# A minibinder for an ASCH domain protein from Vulcanisaeta

The starting design is a 66-residue minibinder that lays two strands and a helix against its target, an ASCH domain-containing protein from Vulcanisaeta. Every structure and outcome here is computed, not measured.

Target sequence: MSLKPQFADEVLTGQKKCEVKIFMGTISKGSIVLVYYSSPVRLVRGYFIAGDSIIVRPSELMSILSDRCRDMPRNNMNYVITKYLRSKKRILILDITNPTILPKAITITITQLN

Starting design: NSKEEMLVVGEKDLKKARKEIKEFKQLSETIFEYITYSGYLIRIEAETEEYALLAFVLALYEIANQ

Predicted starting complex, target first:
């Protein structure tokens, strides 16, 4: 099993309070964010409600994570900072609220028709 | 460092996804089937049509990243 399901579980169990990603667009507070478990699981097991978000430059990550994501373990914080240190793109930091496990996972089957 | 995939679905994403639907069928209370103009059949098992449509957006994203 890849580490993907473990990190998705951290979101849905509430262990992860902040998500950090390359900025690809704005996220409205209150939006439903589906948590897709990638291969081999290939299921949506839950969702969370998007909290407040901010867009920062990589140089700002240390101070922002220390303030906004204070419960993040230092090892995880250092990993995130190192991961984005050389990024030329802005970084989205998103609060995770109301993580919810679906009683029945959503399954998706994709079939190419000629 | 995870391959965690989280799809954020906004109103704009839903609008774009609806335009891709060539045919839609609800086969049961929990099974939804979409045919796209791009030639894909997408079958989704979900508790509601609302959840199915959100998962349809995810399916379109998966297709685009193949």
């Amino acid at each position: 099993m890849s580490l993907k399901p473990q990190f998705a579980d951290e979101v849905l169990t509430g262990q992860k309070k902040c998500e950090v990603k390359i900025f690809m667009g704005t996220i409205s507070k209150g939006s439903i964010v589906l948590v897709y478990y990638s291969s081999p699981v290939r299921l949506v097991r839950g969702y969370f409600i998007a909290g407040d978000s901010i867009i920062v430059r990589p140089s700002e990550l240390m101070s922002i994570l220390s303030d906004r994501c204070r419960d993040m373990p230092r090892n995880n914080m250092n990993y995130v900072i190192t991961k984005y240190l050389r990024s030329k793109k802005r970084i989205l930091i998103l609060d995770i609220t109301n993580p919810t496990i679906l009683p029945k996972a959503i399954t998706i089957t994709i079939t190419q028709l000629n | 460092n995870s391959k965690e995939e989280m799809l954020v679905v906004g109103e704009k994403d839903l609008k774009k996804a609806r335009k891709e639907i060539k045919e839609f069928k609800q086969l049961s209370e929990t099974i939804f089937e979409y045919i796209t103009y791009s030639g894909y059949l997408i079958r989704i098992e979900a508790e509601t049509e609302e959840y199915a449509l959100l998962a349809f957006v995810l399916a379109l994203y998966e297709i685009a990243n193949q």

Binder strand 1 pairs with the target's backbone at Leu34 and Tyr36, while strand 4 pairs along the target's Thr107 to Leu113. Helix 2 covers a largely hydrophobic surface that includes the target's Leu34, Tyr36, Ile106, Ile108 and Ile110.

## Strands 3 and 4 and the end of helix 2

Binder Leu41, in strand 4, makes a backbone hydrogen bond with target Thr111 and rests on target Leu113. Does arginine in place of Leu41 give a stronger binder? No, it is predicted to bind about as well. Arginine keeps both contacts, probably because backbone pairing needs no particular side chain and its long stem can stand in for leucine.

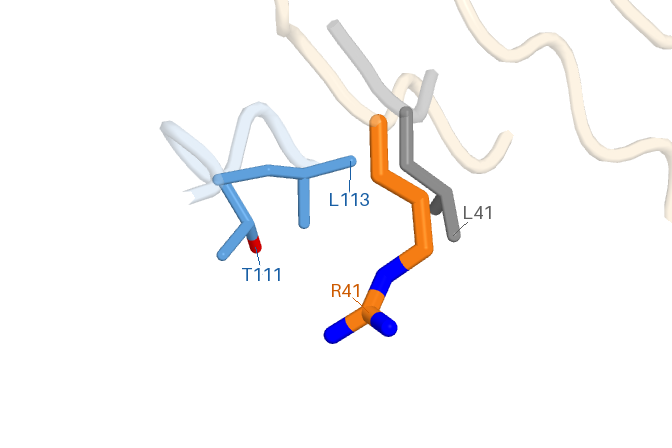
Arginine in place of Leu41 beside target Thr111 and Leu113, with the old side chain gray, the new one orange and target residues blue. Only one of the repeated predictions is pictured each time, with dashes for its possible hydrogen bonds; a bond that most other predictions lack is treated as absent in the text.

Binder Ile35, in strand 3, only grazes target Leu113. What happens to affinity with leucine in place of Ile35? Predicted affinity holds steady. Leucine brushes the same residue, suggesting that shape matters little at this fringe.

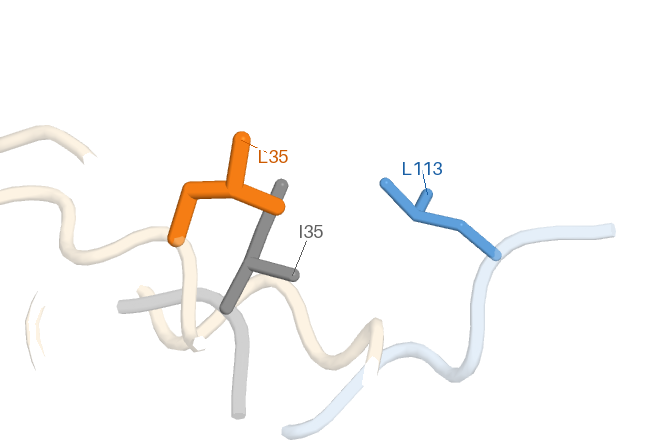
Leucine in place of Ile35, with target Leu113.

Binder Glu62, in helix 2, makes only faint contact with target Tyr36 and Ile110. Is aspartate in place of Glu62 harmful or helpful? Helpful, the prediction says, and this becomes the current lead. Asp62 sits against the target's Tyr36 and Ser39, hydrogen-bonds to Tyr36 and the Ser39 backbone, and forms a salt bridge with target Arg42. The charge is unchanged, so the shorter side chain probably places it better among these polar partners.

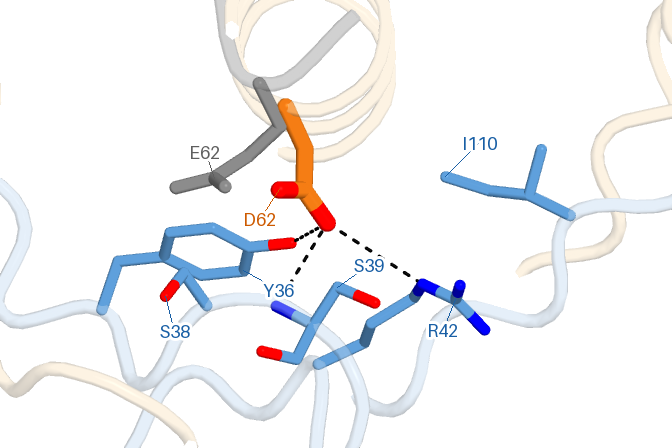
Aspartate in place of Glu62, with target Tyr36, Ser39 and Arg42.

## Strand 1, the loops and the face of helix 2

Binder Lys3, in the loop before strand 1, hydrogen-bonds through its backbone to target Ser38, and Gly39 of strand 4 pairs with target Leu113. Is the binder improved by alanine in place of Lys3 and leucine in place of Gly39? It appears not; predicted binding worsens. The binder shifts, and Ala3 loses Ser38, although Leu39 keeps its backbone bond. Replacing a glycine can cause crowding, but either substitution could be responsible.

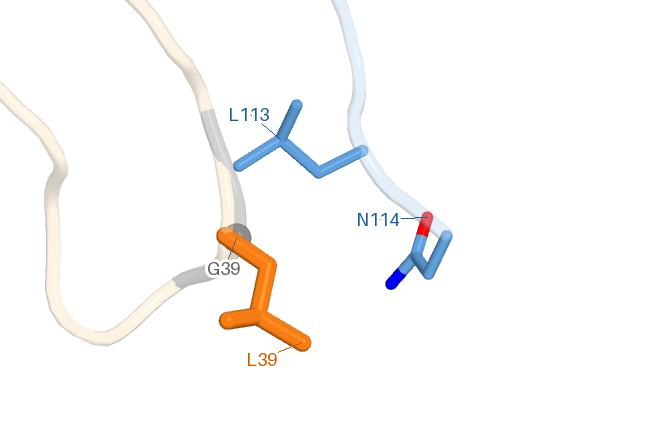
Leucine in place of Gly39 near target Leu113 and Asn114, with the old binder laid onto the new pose.

Binder Glu5, in strand 1, pairs with target Tyr36 and touches target Ser2, while Tyr51 of helix 2 lies on target Leu102 and Ile106. Do methionine in place of Glu5 and asparagine in place of Tyr51 raise binding? They don't; computed binding is flat. Met5 keeps the pairing and leans on target Tyr36 and Ser38, while Asn51 retains only Ile106. Both may be harmless, or a gain may offset a loss.

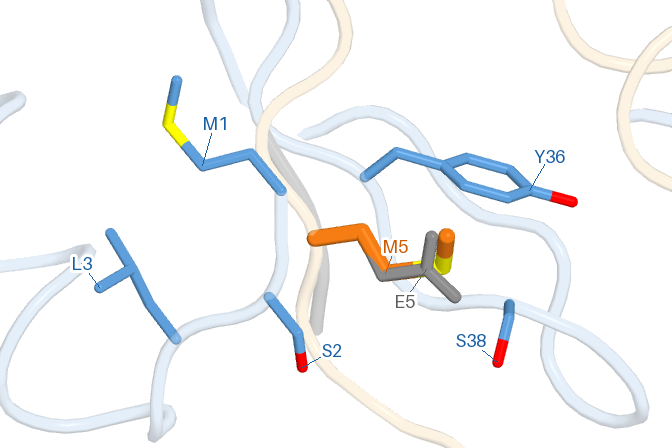
Methionine in place of Glu5, with target Ser2, Tyr36 and Ser38.

Binder Ala46, in a loop, touches target Ile106, and Leu54 of helix 2 touches target Ile32. Would a variant with leucine in place of Ala46 and asparagine in place of Leu54 beat the current lead? Probably not; it is expected to fall short. Leu46 still meets Ile106 and Asn54 meets target Leu34, but the binder moves and its Lys3 loses target Ser38. A polar amide may suit this greasy patch poorly, though the added bulk at 46 could equally be the cause.

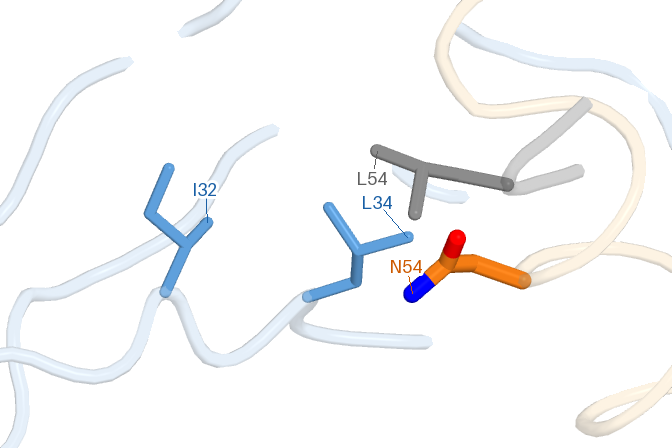
Asparagine in place of Leu54, with target Ile32 and Leu34.

Binder Leu7, in strand 1, pairs with target Leu34 and lies against target Tyr36. Does serine in place of Leu7 make a stronger binder? No, the modelled binding is about the same. Yet the pose changes, and Ser7 loses both contacts, merely skimming target Met1 and Lys21. The contacts do not explain the even result.

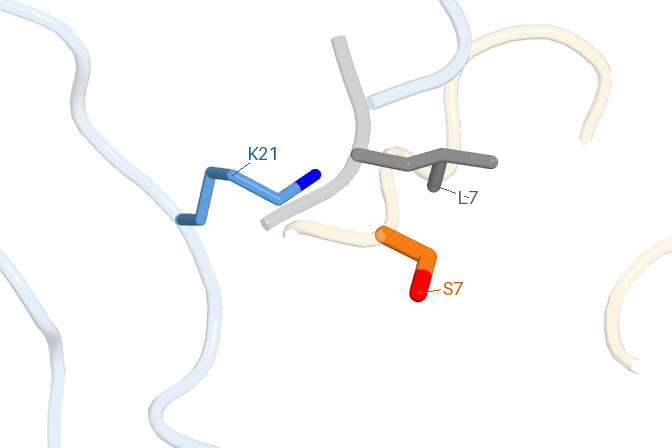
Serine in place of Leu7 near target Lys21, with the old binder laid onto the new pose.

Binder Ile35 still just brushes target Leu113. What happens to affinity with threonine in place of Ile35? It holds steady in the prediction. Thr35 has no lasting target contact, which, like the leucine result, suggests this position contributes little.

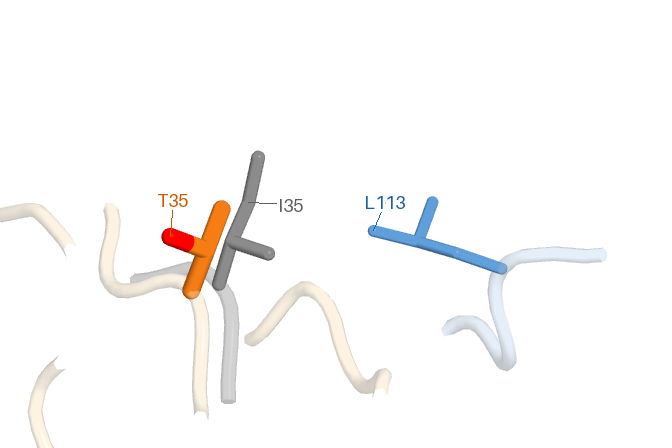
Threonine in place of Ile35, with target Leu113.

Binder Met6, in strand 1, bonds to the backbone of target Met1 and nestles among the target's Met1, Leu3, Val11, Val33, Val35 and Phe48. Is glutamate in place of Met6 harmful or helpful? Harmful, by prediction. Glu6 touches only target Lys21, and binder Lys3 loses its bonds to target Ser38. Burying a charge in a hydrophobic pocket is costly, which probably explains why glutamate abandons it.

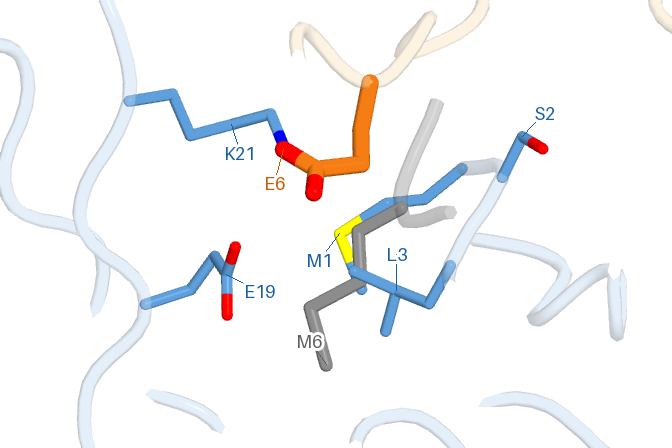
Glutamate in place of Met6 near target Met1, Leu3, Glu19 and Lys21, with the old binder laid onto the new pose.

Binder Leu58, in helix 2, presses on target Leu34 and Tyr36. Is the binder improved by alanine in place of Leu58? It appears so in the model, and the variant becomes the current lead. Ala58 keeps only Tyr36, while in strand 1 Glu5 gains a hydrogen bond to target Ser2 and Met6 switches its backbone bond from target Met1 to Leu3. A smaller side chain may let the surfaces settle together more easily, though the contacts alone do not show this.

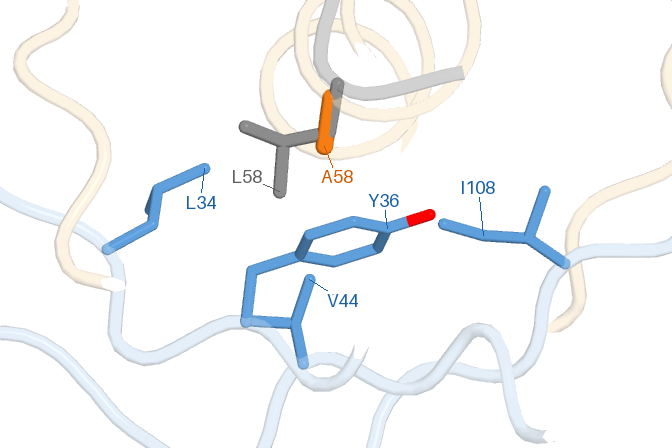
Alanine in place of Leu58, with target Leu34, Tyr36, Val44 and Ile108.

Binder Glu4, in strand 1, touches target Ala8 and hydrogen-bonds to target Tyr37, but sits near the like charge of target Asp9. Gly10, in the loop beyond, has no steady contact. Do valine in place of Glu4 and threonine in place of Gly10 raise binding? They are predicted to, and both enter the current lead. Val4 forms a backbone bond with target Leu3 and fits against the target's Leu3, Pro5 and Tyr37, while Thr10 grazes target Ser31. Valine favors strands and removes the repulsion, a plausible explanation, but neither substitution is tested alone.

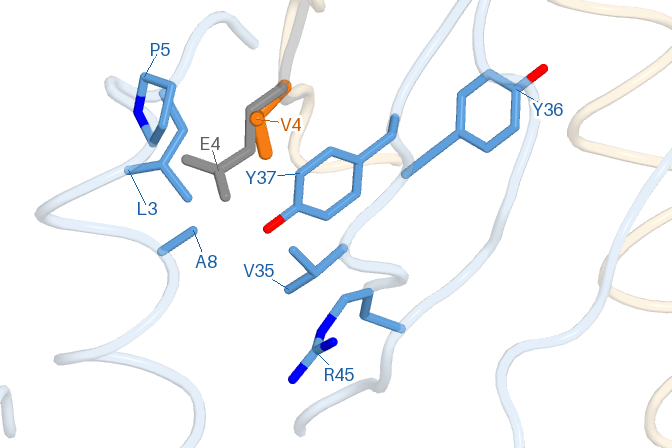
Valine in place of Glu4, with target Leu3, Pro5, Ala8 and Tyr37.

## Strand 4 and the periphery

Binder Lys22, in strand 2, makes no steady target contact, and Leu41 still meets target Thr111 and Leu113. Would leucine in place of Lys22 with arginine in place of Leu41 beat the current lead? Probably not; they are predicted to be even. Leu22 also stays clear of the target and Arg41 preserves the old contacts, so the interface changes little.

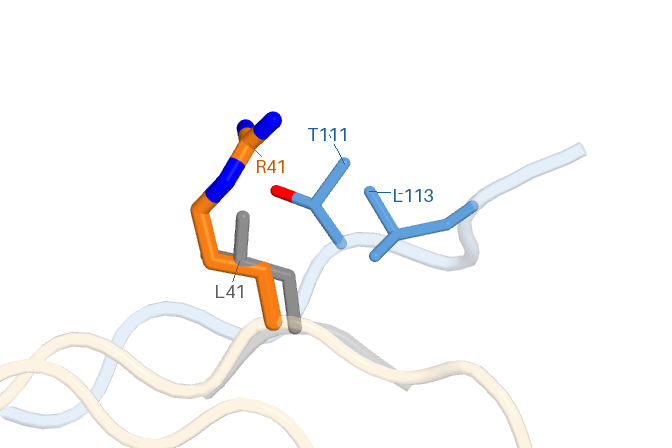
Arginine in place of Leu41 in the Leu22 variant, with target Thr111 and Leu113.

Binder Lys15, in helix 1, is also off the interface. Does glutamate in place of Lys15, with arginine in place of Leu41, give a stronger binder? No, it is expected to bind about as well. Arg41 keeps its backbone bond and rests on target Thr111 and Leu113. Glu15 finds no partner, so the charge reversal is probably too remote to matter.

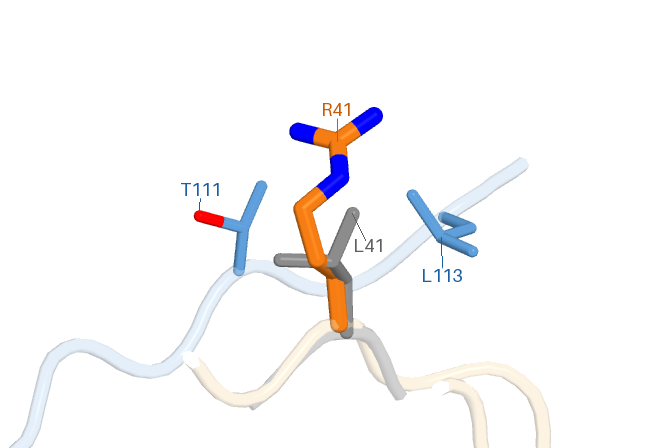
Arginine in place of Leu41 in the Glu15 variant, with target Thr111 and Leu113.

Binder Asp13, in helix 1, likewise has no steady target contact. What happens to affinity with threonine in place of Asp13 and arginine in place of Leu41? Computed affinity stays level. Thr13 remains off the interface, and Arg41 again appears simply to take over leucine's role.

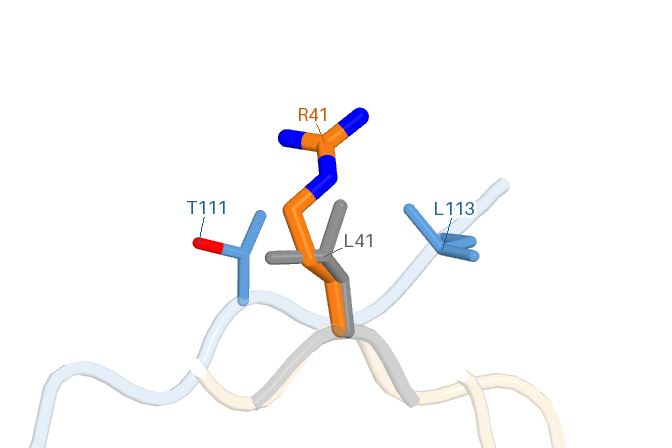
Arginine in place of Leu41 in the Thr13 variant, with target Thr111 and Leu113.

With Leu41 still against target Thr111 and Leu113 in the current lead, is arginine in place of Leu41 harmful or helpful by itself? Neither, according to the prediction. The backbone bond persists, and arginine lies along both residues without forming a salt bridge, so its charge seems to add nothing.

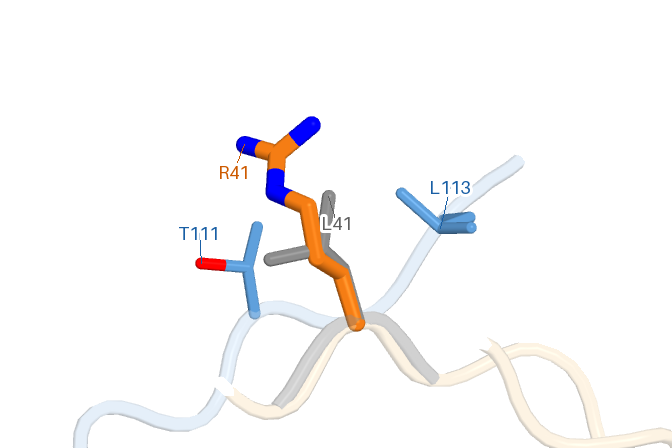
Arginine in place of Leu41 alone, with target Thr111 and Leu113.

Binder Glu5 pairs with target Tyr36, and Glu47, in a loop, skims target Lys104. Is the binder improved by arginine in place of Glu5 and arginine in place of Glu47? It appears not; predicted binding is unchanged. Arg5 keeps the pairing, lies against Tyr36 and hydrogen-bonds to target Ser2, while Arg47 grazes target Pro103. As with methionine, the backbone at position 5 seems to matter more than the side chain.

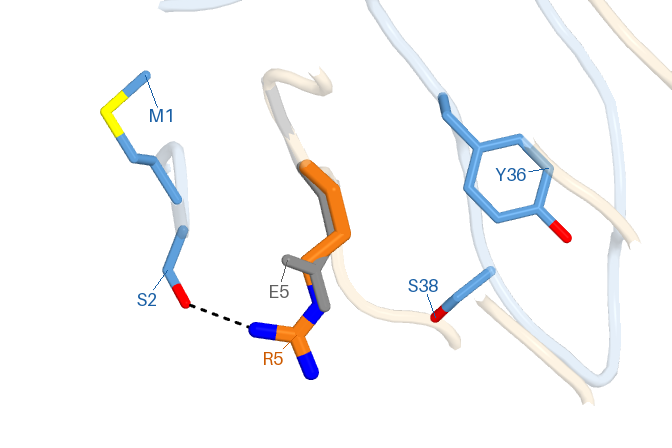
Arginine in place of Glu5, with target Ser2, Tyr36 and Ser38.

## The whole interface

The best design carries Val4, Thr10, Ala58 and Asp62. It is predicted to bind far better than the starting design, with a confidently modelled interface.

Final design: NSKVEMLVVTEKDLKKARKEIKEFKQLSETIFEYITYSGYLIRIEAETEEYALLAFVAALYDIANQ

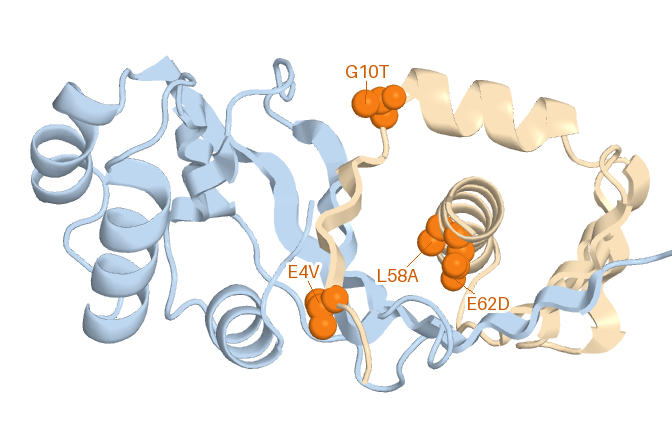
The whole final complex, with the target pale blue, the binder pale orange and the side chains that differ from the start as orange spheres.

The predictions favor backbone pairing on both flanks: binder strand 1 along target Ile32 to Tyr36, and strand 4 along target Thr107 to Leu113. Binder position 6 needs a hydrophobic side chain such as methionine for the pocket by target Leu3, Val33 and Phe48. Valine at 4, tested only with threonine at 10, suits the patch at target Pro5 and Tyr37. On helix 2, the predictions favor a small residue at 58 against target Tyr36, and a short acid at 62 to engage target Tyr36, Ser39 and Arg42.

Binder positions 35 and 41 tolerate the substitutions tried, as do 5, 13, 15, 22, 47 and 51 in combination. The predictions argue against glutamate at 6, alanine at 3 together with leucine at 39, and leucine at 46 together with asparagine at 54.